# Nanobody replacements against a Rhizorhapis anti-anti-sigma regulatory factor

Target sequence: MKTINLPDVIDRTVATGLALELSDALGGNDGLIINAAKVRQIGQCGLQLLVSAALTSVRREQSFAIAEPSDAFAGAVRIAGLQRHLSGHAVQAL

Starting nanobody, numbered sequentially along the chain: DVQLVESGGGLVQPGGSLRLSCAASGRTDGIVYMGWFRQAPGKEREFVVAISLSGSTYDAVSLEGRFTISRDNAKNTVYLQINSLRPEDTAVYYCASIGFTQSPSGSMWRPTVYWGQGTLVTVSS

Modelled complex:
């Protein structure tokens, strides 16, 4: 079991290092926990990396979880879903 | 919570093409990917292709670009275009949606896959 602790701000520069860290962690068979407790801000690049890691874990039947998501993290994920809905979409009020 | 309905499977000759459709309904607001898996006779289910919320596509390298995914966000529908069909493409093709499900406390988010019933593609001369 590997744990990656997300920093408080995940911008494009941090996302480059995160991509390498995720790639390395996914190369193992141990499963992956992403700790999002400290996240105050995460951009779309960072979110797409985490979602891609989740897809890879599903494809390989390896466990994946996001632990302790902060309110900011949860909000960013919700906004990403709303952008999909607004562009072609089930309305947020479904 | 998510219902997936595939269509478009059938019998085709080698070299032919098919277009599969998958319409999603229900609790679709949590979906982060939609995509396709397939299971050939006697083999394990394998990933084919997926498309993200942003339109980024992810495909299995071994399929050499013969499989193209697209989506219609207004209809919550993804399409799989399969070209240059070969006998080894014979399989049941499953539509999948991938989203996060929260534990009751919200302290753990895990990816959850919802599956369609599958549509059979048979490639035979």
């Amino acid at each position: 079991m590997k744990t990656i602790n997300l920093p408080d701000v995940i911008d494009r520069t941090v996302a480059t290092g995160l991509a390498l860290e995720l790639s390395d962690a996914l190369g193992g068979n141990d499963g992956l926990i992403i700790n999002a407790a400290k996240v105050r801000q995460i951009g779309q690049c960072g979110l797409q990396l985490l979602v891609s890691a989740a897809l890879t874990s599903v494809r390989r039947e390896q466990s994946f979880a996001i632990a302790e998501p902060s309110d900011a993290f949860a909000g960013a994920v919700r906004i990403a879903g709303l952008q999909r809905h607004l562009s072609g979409h089930a309305v947020q009020a479904l | 919570d998510v219902q997936l309905v595939e269509s478009g499977g059938g019998l085709v000759q080698p070299g032919g093409s098919l277009r599969l459709s998958c319409a999603a309904s229900g609790r679709t607001d949590g979906i982060v990917y939609m995509g396709w898996f397939r299971q050939a006779p006697g083999k394990e289910r394998e990933f084919v292709v997926a498309i993200s919320l942003s339109g980024s596509t992810y495909d299995a390298v071994s399929l050499e670009g013969r499989f193209t995914i697209s989506r219609d966000n207004a209809k919550n529908t993804v399409y799989l275009q399969i070209n240059s069909l070969r006998p080894e493409d014979t399989a049941v093709y499953y539509c999948a949606s991938i989203g996060f499900t929260q534990s009751p406390s919200g302290s753990m988010w895990r990816p959850t896959v919802y599956w369609g019933q599958g549509t059979l593609v048979t490639v035979s001369s």

All structures and binding effects described here are computed predictions, not measurements.

## Phe100→Tyr

What does adding a hydroxyl to this CDR3 ring do? The Phe100→Tyr mutant is less likely to bind, by the model. Phenylalanine rests against target Ala54, Phe64 and Ile66, a nonpolar patch that may offer a hydroxyl no partner. The mutant has no reliable pose, and Phe100 stays.

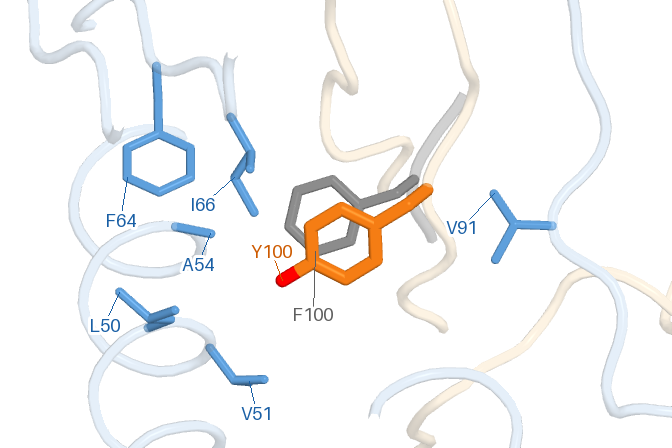
Phe100→Tyr near target Ala54, Phe64 and Ile66, with the old side chain gray, the new one orange and target residues blue. These views use one predicted model apiece and draw its polar contacts as dashes; the discussion ignores those that don't recur across predictions.

## Leu53→Trp

How does a large aromatic side chain fare here in CDR2? The model makes Leu53→Trp more likely to bind. Leucine touches target Ala80, Gly81 and Arg84. Tryptophan gives up Gly81 but also reaches Leu47, Gln48 and Val51, so its broad ring probably buries more surface. This mutant becomes the working design.

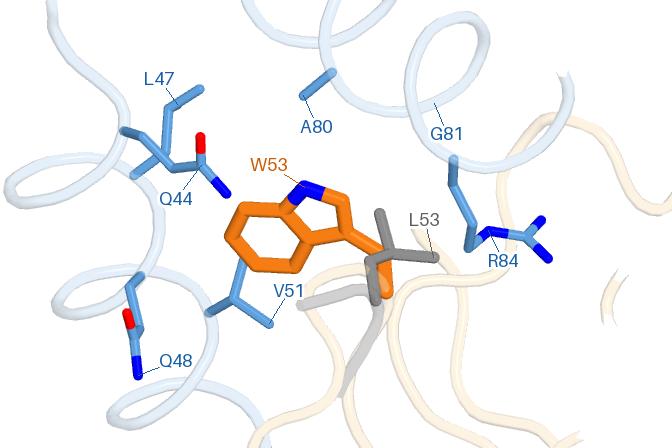
Leu53→Trp with target Leu47, Gln48, Val51, Ala80 and Arg84.

## Met108→Phe/Trp109→Phe

What follows when these CDR3 neighbors both become phenylalanine? Met108→Phe/Trp109→Phe is less likely to bind, by the model. Met108 covers target Ala65 and Ala67, while Trp109 contacts Pro69, Phe73, Ala74 and Val77 and forms a backbone hydrogen bond with Ile66. The new rings may fit these surfaces poorly, but the pose is uncertain and neither replacement can be blamed alone. Both are dropped.

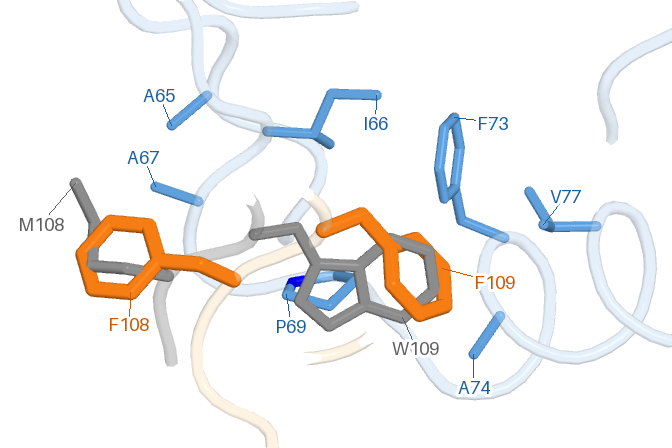
Met108→Phe/Trp109→Phe with target Ala65, Ala67, Pro69, Phe73 and Val77.

## Ile98→Val

Does one carbon matter at this CDR3 position? Ile98→Val is about as likely to bind as the working design, by the model. Isoleucine meets target Leu55 and Val58, which the shorter valine only grazes. Close packing here seems dispensable, though Ile98 is retained.

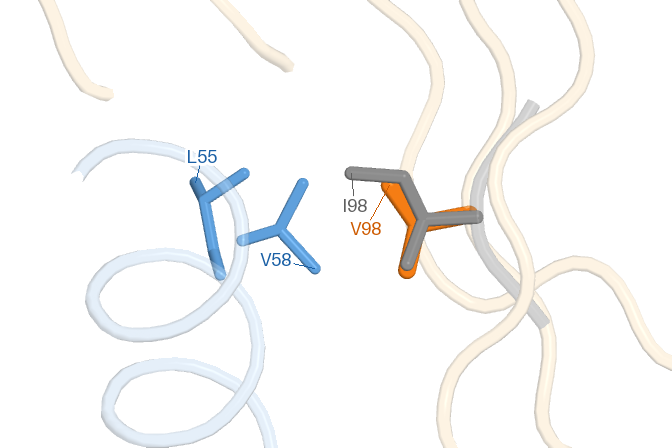
Ile98→Val beside target Leu55 and Val58.

## Arg27→Lys

What about exchanging positive side chains in CDR1? With Arg27→Lys, the modelled likelihood of binding is essentially unchanged. Neither residue makes lasting contact with the target and the charge is preserved, which probably explains the indifference. Arg27 remains.

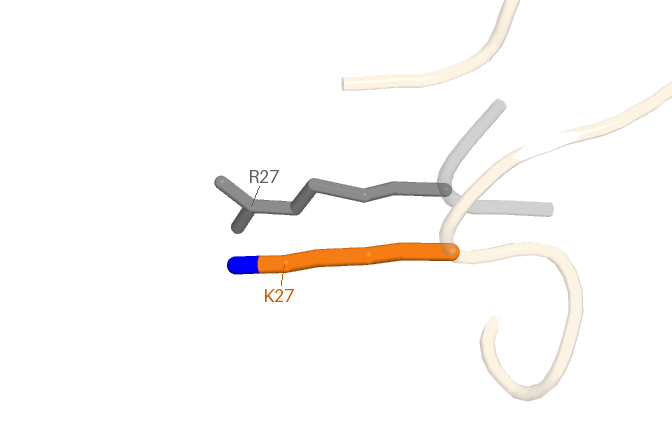
Arg27→Lys, with no target residue close enough to draw.

## Trp109→Gln

How does a polar amide compare with this CDR3 tryptophan? By the model, Trp109→Gln is far less likely to bind. Glutamine probably cannot replace the large ring's hydrophobic contact with target Pro69, Phe73, Ala74 and Val77, and no dependable pose emerges. This single replacement singles out Trp109 as important, and tryptophan stays.

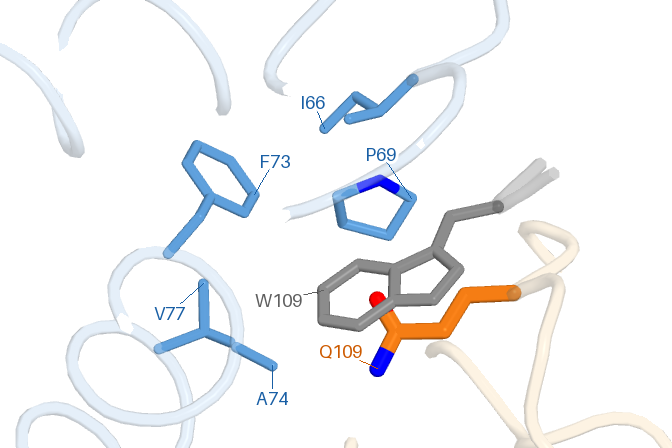
Trp109→Gln laid onto the earlier design's pose, with target Ile66, Pro69, Phe73, Ala74 and Val77.

## Val113→Tyr

What happens with a bigger residue late in CDR3? Val113→Tyr leaves the nanobody much less likely to bind, by the model. Valine makes a compact nonpolar contact with target Val58. Tyrosine may crowd that spot, although the mutant's placement is too uncertain to confirm a clash. The replacement is discarded.

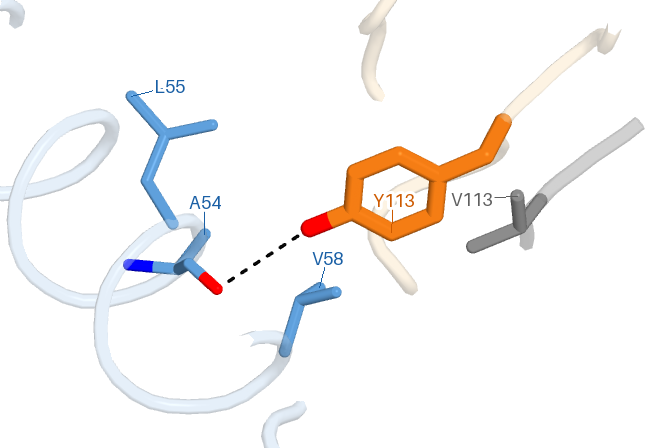
Val113→Tyr near target Ala54, Leu55 and Val58.

## Ser54→Phe

What comes of trading a small polar CDR2 residue for a ring? The Ser54→Phe mutant is more likely to bind, according to the model. In the working design, serine only brushes target Gln44 and Gln48. Phenylalanine lies against both and adds Leu47, plausibly covering helix surface that serine leaves exposed. It is carried forward alongside Trp53.

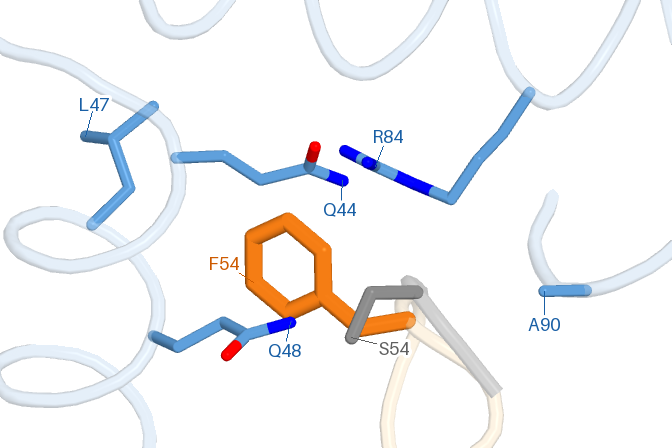
Ser54→Phe with target Gln44, Leu47 and Gln48.

## Tyr58→Trp

How does enlarging this CDR2 aromatic turn out? The model finds Tyr58→Trp less likely to bind. Tyrosine contacts target Leu55, whereas tryptophan meets target Ser52 and the nanobody shifts. Binder Tyr33 loses a hydrogen bond to the target's Val51 backbone, and binder Trp53 and Phe54 lose target Val77 and Leu47, respectively. The extra bulk appears to unsettle other contacts, so Tyr58 stays.

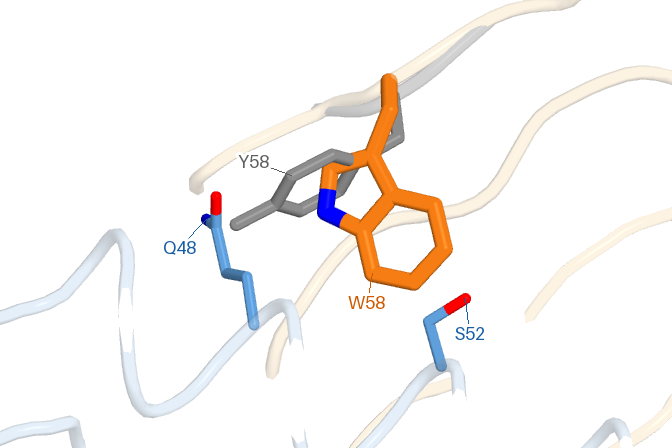
Tyr58→Trp near target Gln48 and Ser52, with the old binder laid onto the new pose.

## Ile98→Pro

What does proline do at the start of CDR3? Ile98→Pro is far less likely to bind, by the model. Isoleucine touches target Val58, while the mutant cannot be placed with confidence. Since valine is tolerated with little contact, the likelier cause is proline's constrained backbone and missing amide hydrogen, which could distort the loop. Ile98 is kept.

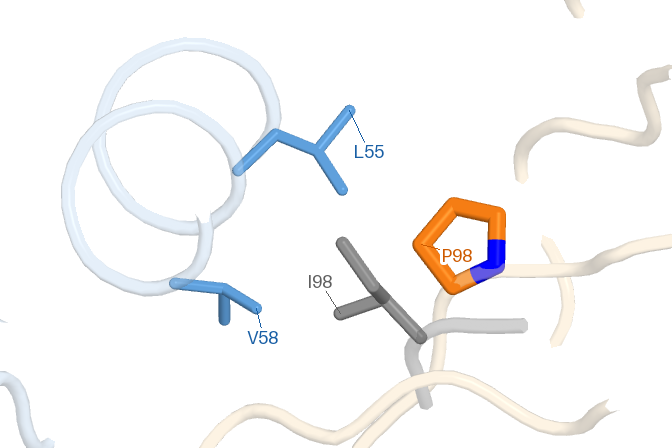
Ile98→Pro beside target Leu55 and Val58.

## Phe54→Tyr

Does a hydroxyl matter on this CDR2 ring? The model rates Phe54→Tyr about equally likely to bind. Tyrosine keeps target Gln44 and Gln48 but loses Leu47. Either ring seems to serve, perhaps because these surroundings are more polar than those of binder Phe100. The working design keeps Phe54.

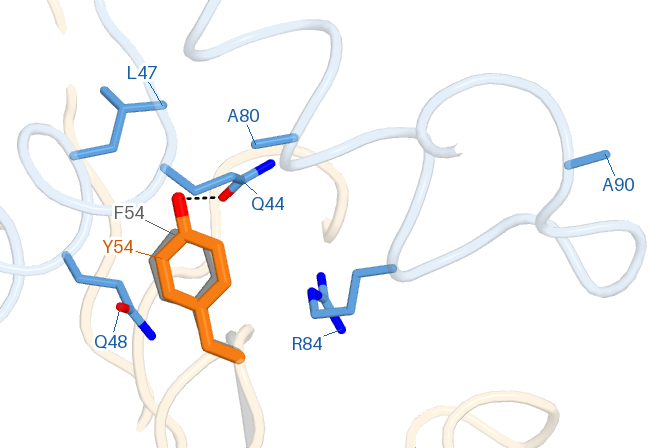
Phe54→Tyr with target Gln44, Leu47 and Gln48.

## Asp29→Gln

What if this CDR1 residue loses its charge? Asp29→Gln is no more or less likely to bind, by the model. Aspartate touches target Leu94 at the chain's end, while glutamine just skims Arg84. Neither contact appears decisive, and Asp29 remains.

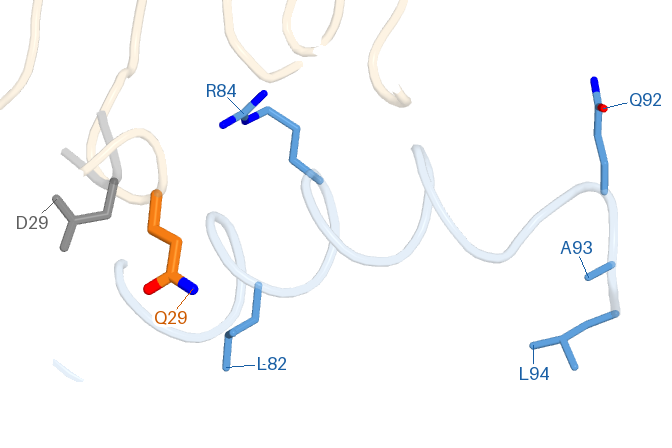
Asp29→Gln near target Arg84 and Leu94.

## Ser52→Arg

How does a long, charged side chain fare here in CDR2? Ser52→Arg makes the nanobody more likely to bind, by the model. Serine has no persistent target contact, but arginine reaches target Gln48, and the pose moves. Binder Ala50 gains target Leu55, and target Val51 passes from binder Trp53 to Phe54. Binder Tyr33 loses hydrogen bonds to the backbone of target Val51 and Ser52. The new packing presumably outweighs those losses, and Arg52 joins the working design.

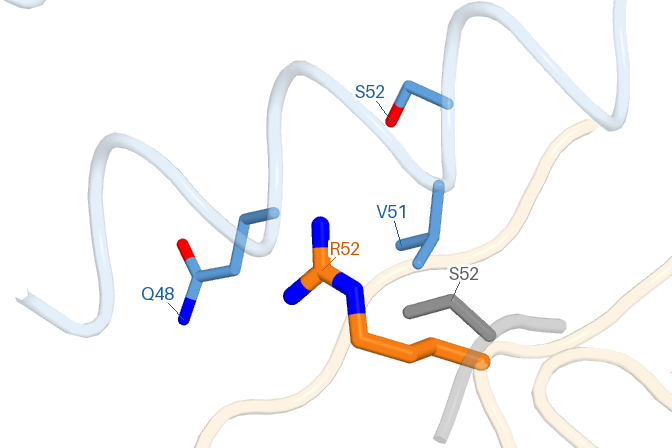
Binder Ser52→Arg with target Gln48, Val51 and Ser52.

## Ile31→Phe

What is the effect of an aromatic ring at this CDR1 position? By the model, the Ile31→Phe mutant is much less likely to bind. Neither residue holds a stable contact with the target, so the contacts do not explain the drop. A change in loop shape is one possibility. Ile31 stays.

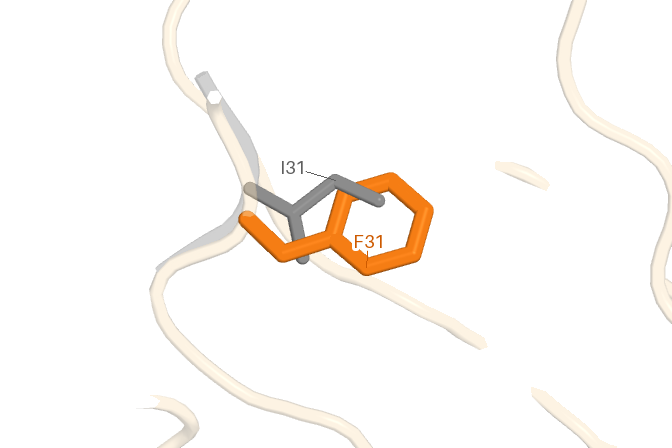
Ile31→Phe, with no target residue near enough to show.

## Val32→Asp

How does a negative charge do at the next CDR1 position? Val32→Asp is far less likely to bind in the model. Valine sits against target Val51, whereas aspartate only grazes Arg84. The pose shifts, separating binder Tyr33 and Ala50 from target Leu55, and framework Phe47 from target Arg59. A carboxylate probably suits this nonpolar contact poorly, and Val32 is retained.

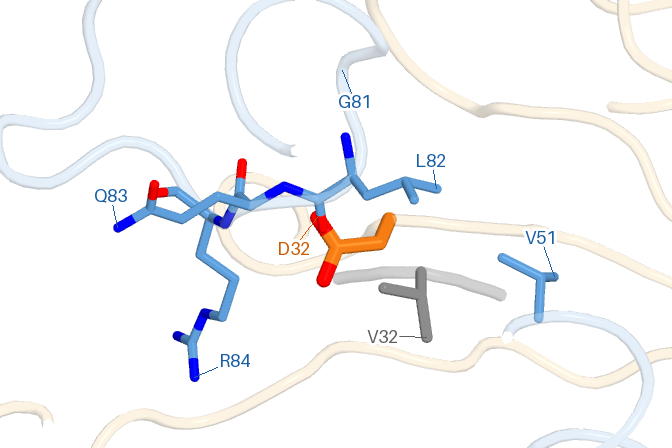
Val32→Asp with target Val51 and Arg84.

## Thr57→Glu/Pro111→Ile

What results from changing CDR2 and CDR3 together? Thr57→Glu/Pro111→Ile is more likely to bind, by the model. Threonine lightly touches target Gln48, and glutamate has no regular contact. Proline meets target Val58 and Phe64, while isoleucine meets Ala54 and Phe64 and forms a backbone hydrogen bond with Phe64.

Elsewhere, binder Asn73 gains target Arg84 and binder Trp109 gains side-chain contact with target Ile66, while binder Phe100 and Arg110 lose target Ala54 and Ala65, respectively. Isoleucine has the amide hydrogen that proline lacks, which may improve pairing with the target's strand, but neither replacement is tested alone. Both are kept.

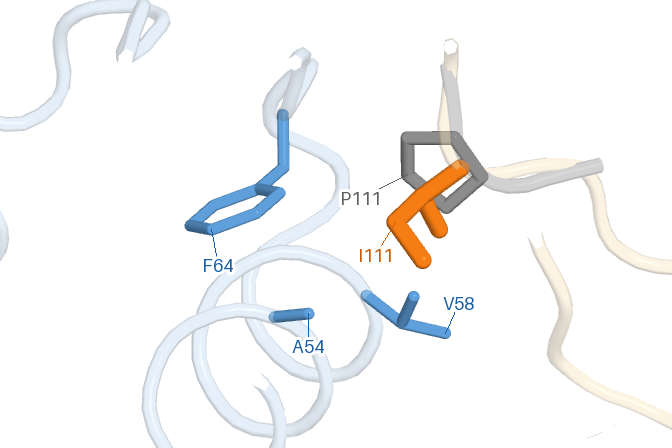
Pro111→Ile with target Ala54, Val58 and Phe64.

## The final design and what the target favors

The best design carries Ser52→Arg/Leu53→Trp/Ser54→Phe/Thr57→Glu/Pro111→Ile. By the model, it is far more likely to bind than the starting nanobody, and its interface is confidently predicted.

Final sequence: DVQLVESGGGLVQPGGSLRLSCAASGRTDGIVYMGWFRQAPGKEREFVVAIRWFGSEYDAVSLEGRFTISRDNAKNTVYLQINSLRPEDTAVYYCASIGFTQSPSGSMWRITVYWGQGTLVTVSS

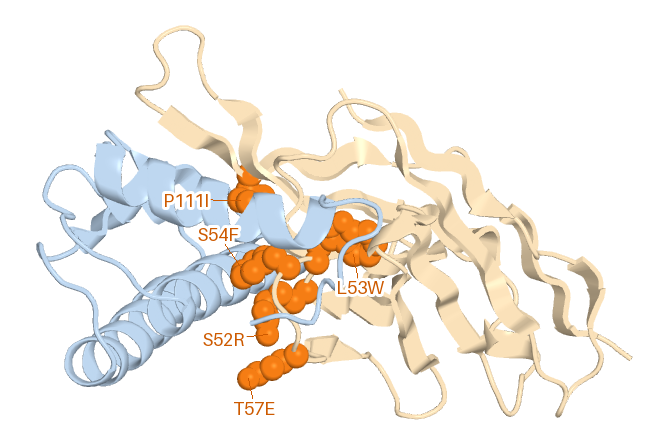
The final complex, with the target pale blue, the binder pale orange and side chains that differ from the start as orange spheres.

The predictions favor a CDR3 that runs along the target's strand and adjoining loop, with backbone hydrogen bonds from binder Ile111, Trp109 and Ser107 to target Phe64, Ile66 and Glu68, respectively. Its side chains should be hydrophobic and well fitted: tryptophan at 109 against target Pro69, Phe73, Ala74 and Val77, phenylalanine at 100 against Phe64 and Ile66, and compact aliphatic residues at 98 and 113 near Val58.

On the target's helices, they favor large CDR2 side chains. In the final pose, binder Arg52 meets target Gln48, Trp53 meets Arg84, and Phe54 spans Gln48, Val51, Ala80 and Arg84. CDR1 adds backbone hydrogen bonds to target Arg84 and nonpolar contact from binder Val32 and Tyr33 to target Val51.

Binder positions 27 and 29 tolerate the replacements tried. The predictions argue against more polar residues at binder positions 32, 100 and 109, proline at 98, and extra bulk at 31, 58 and 113.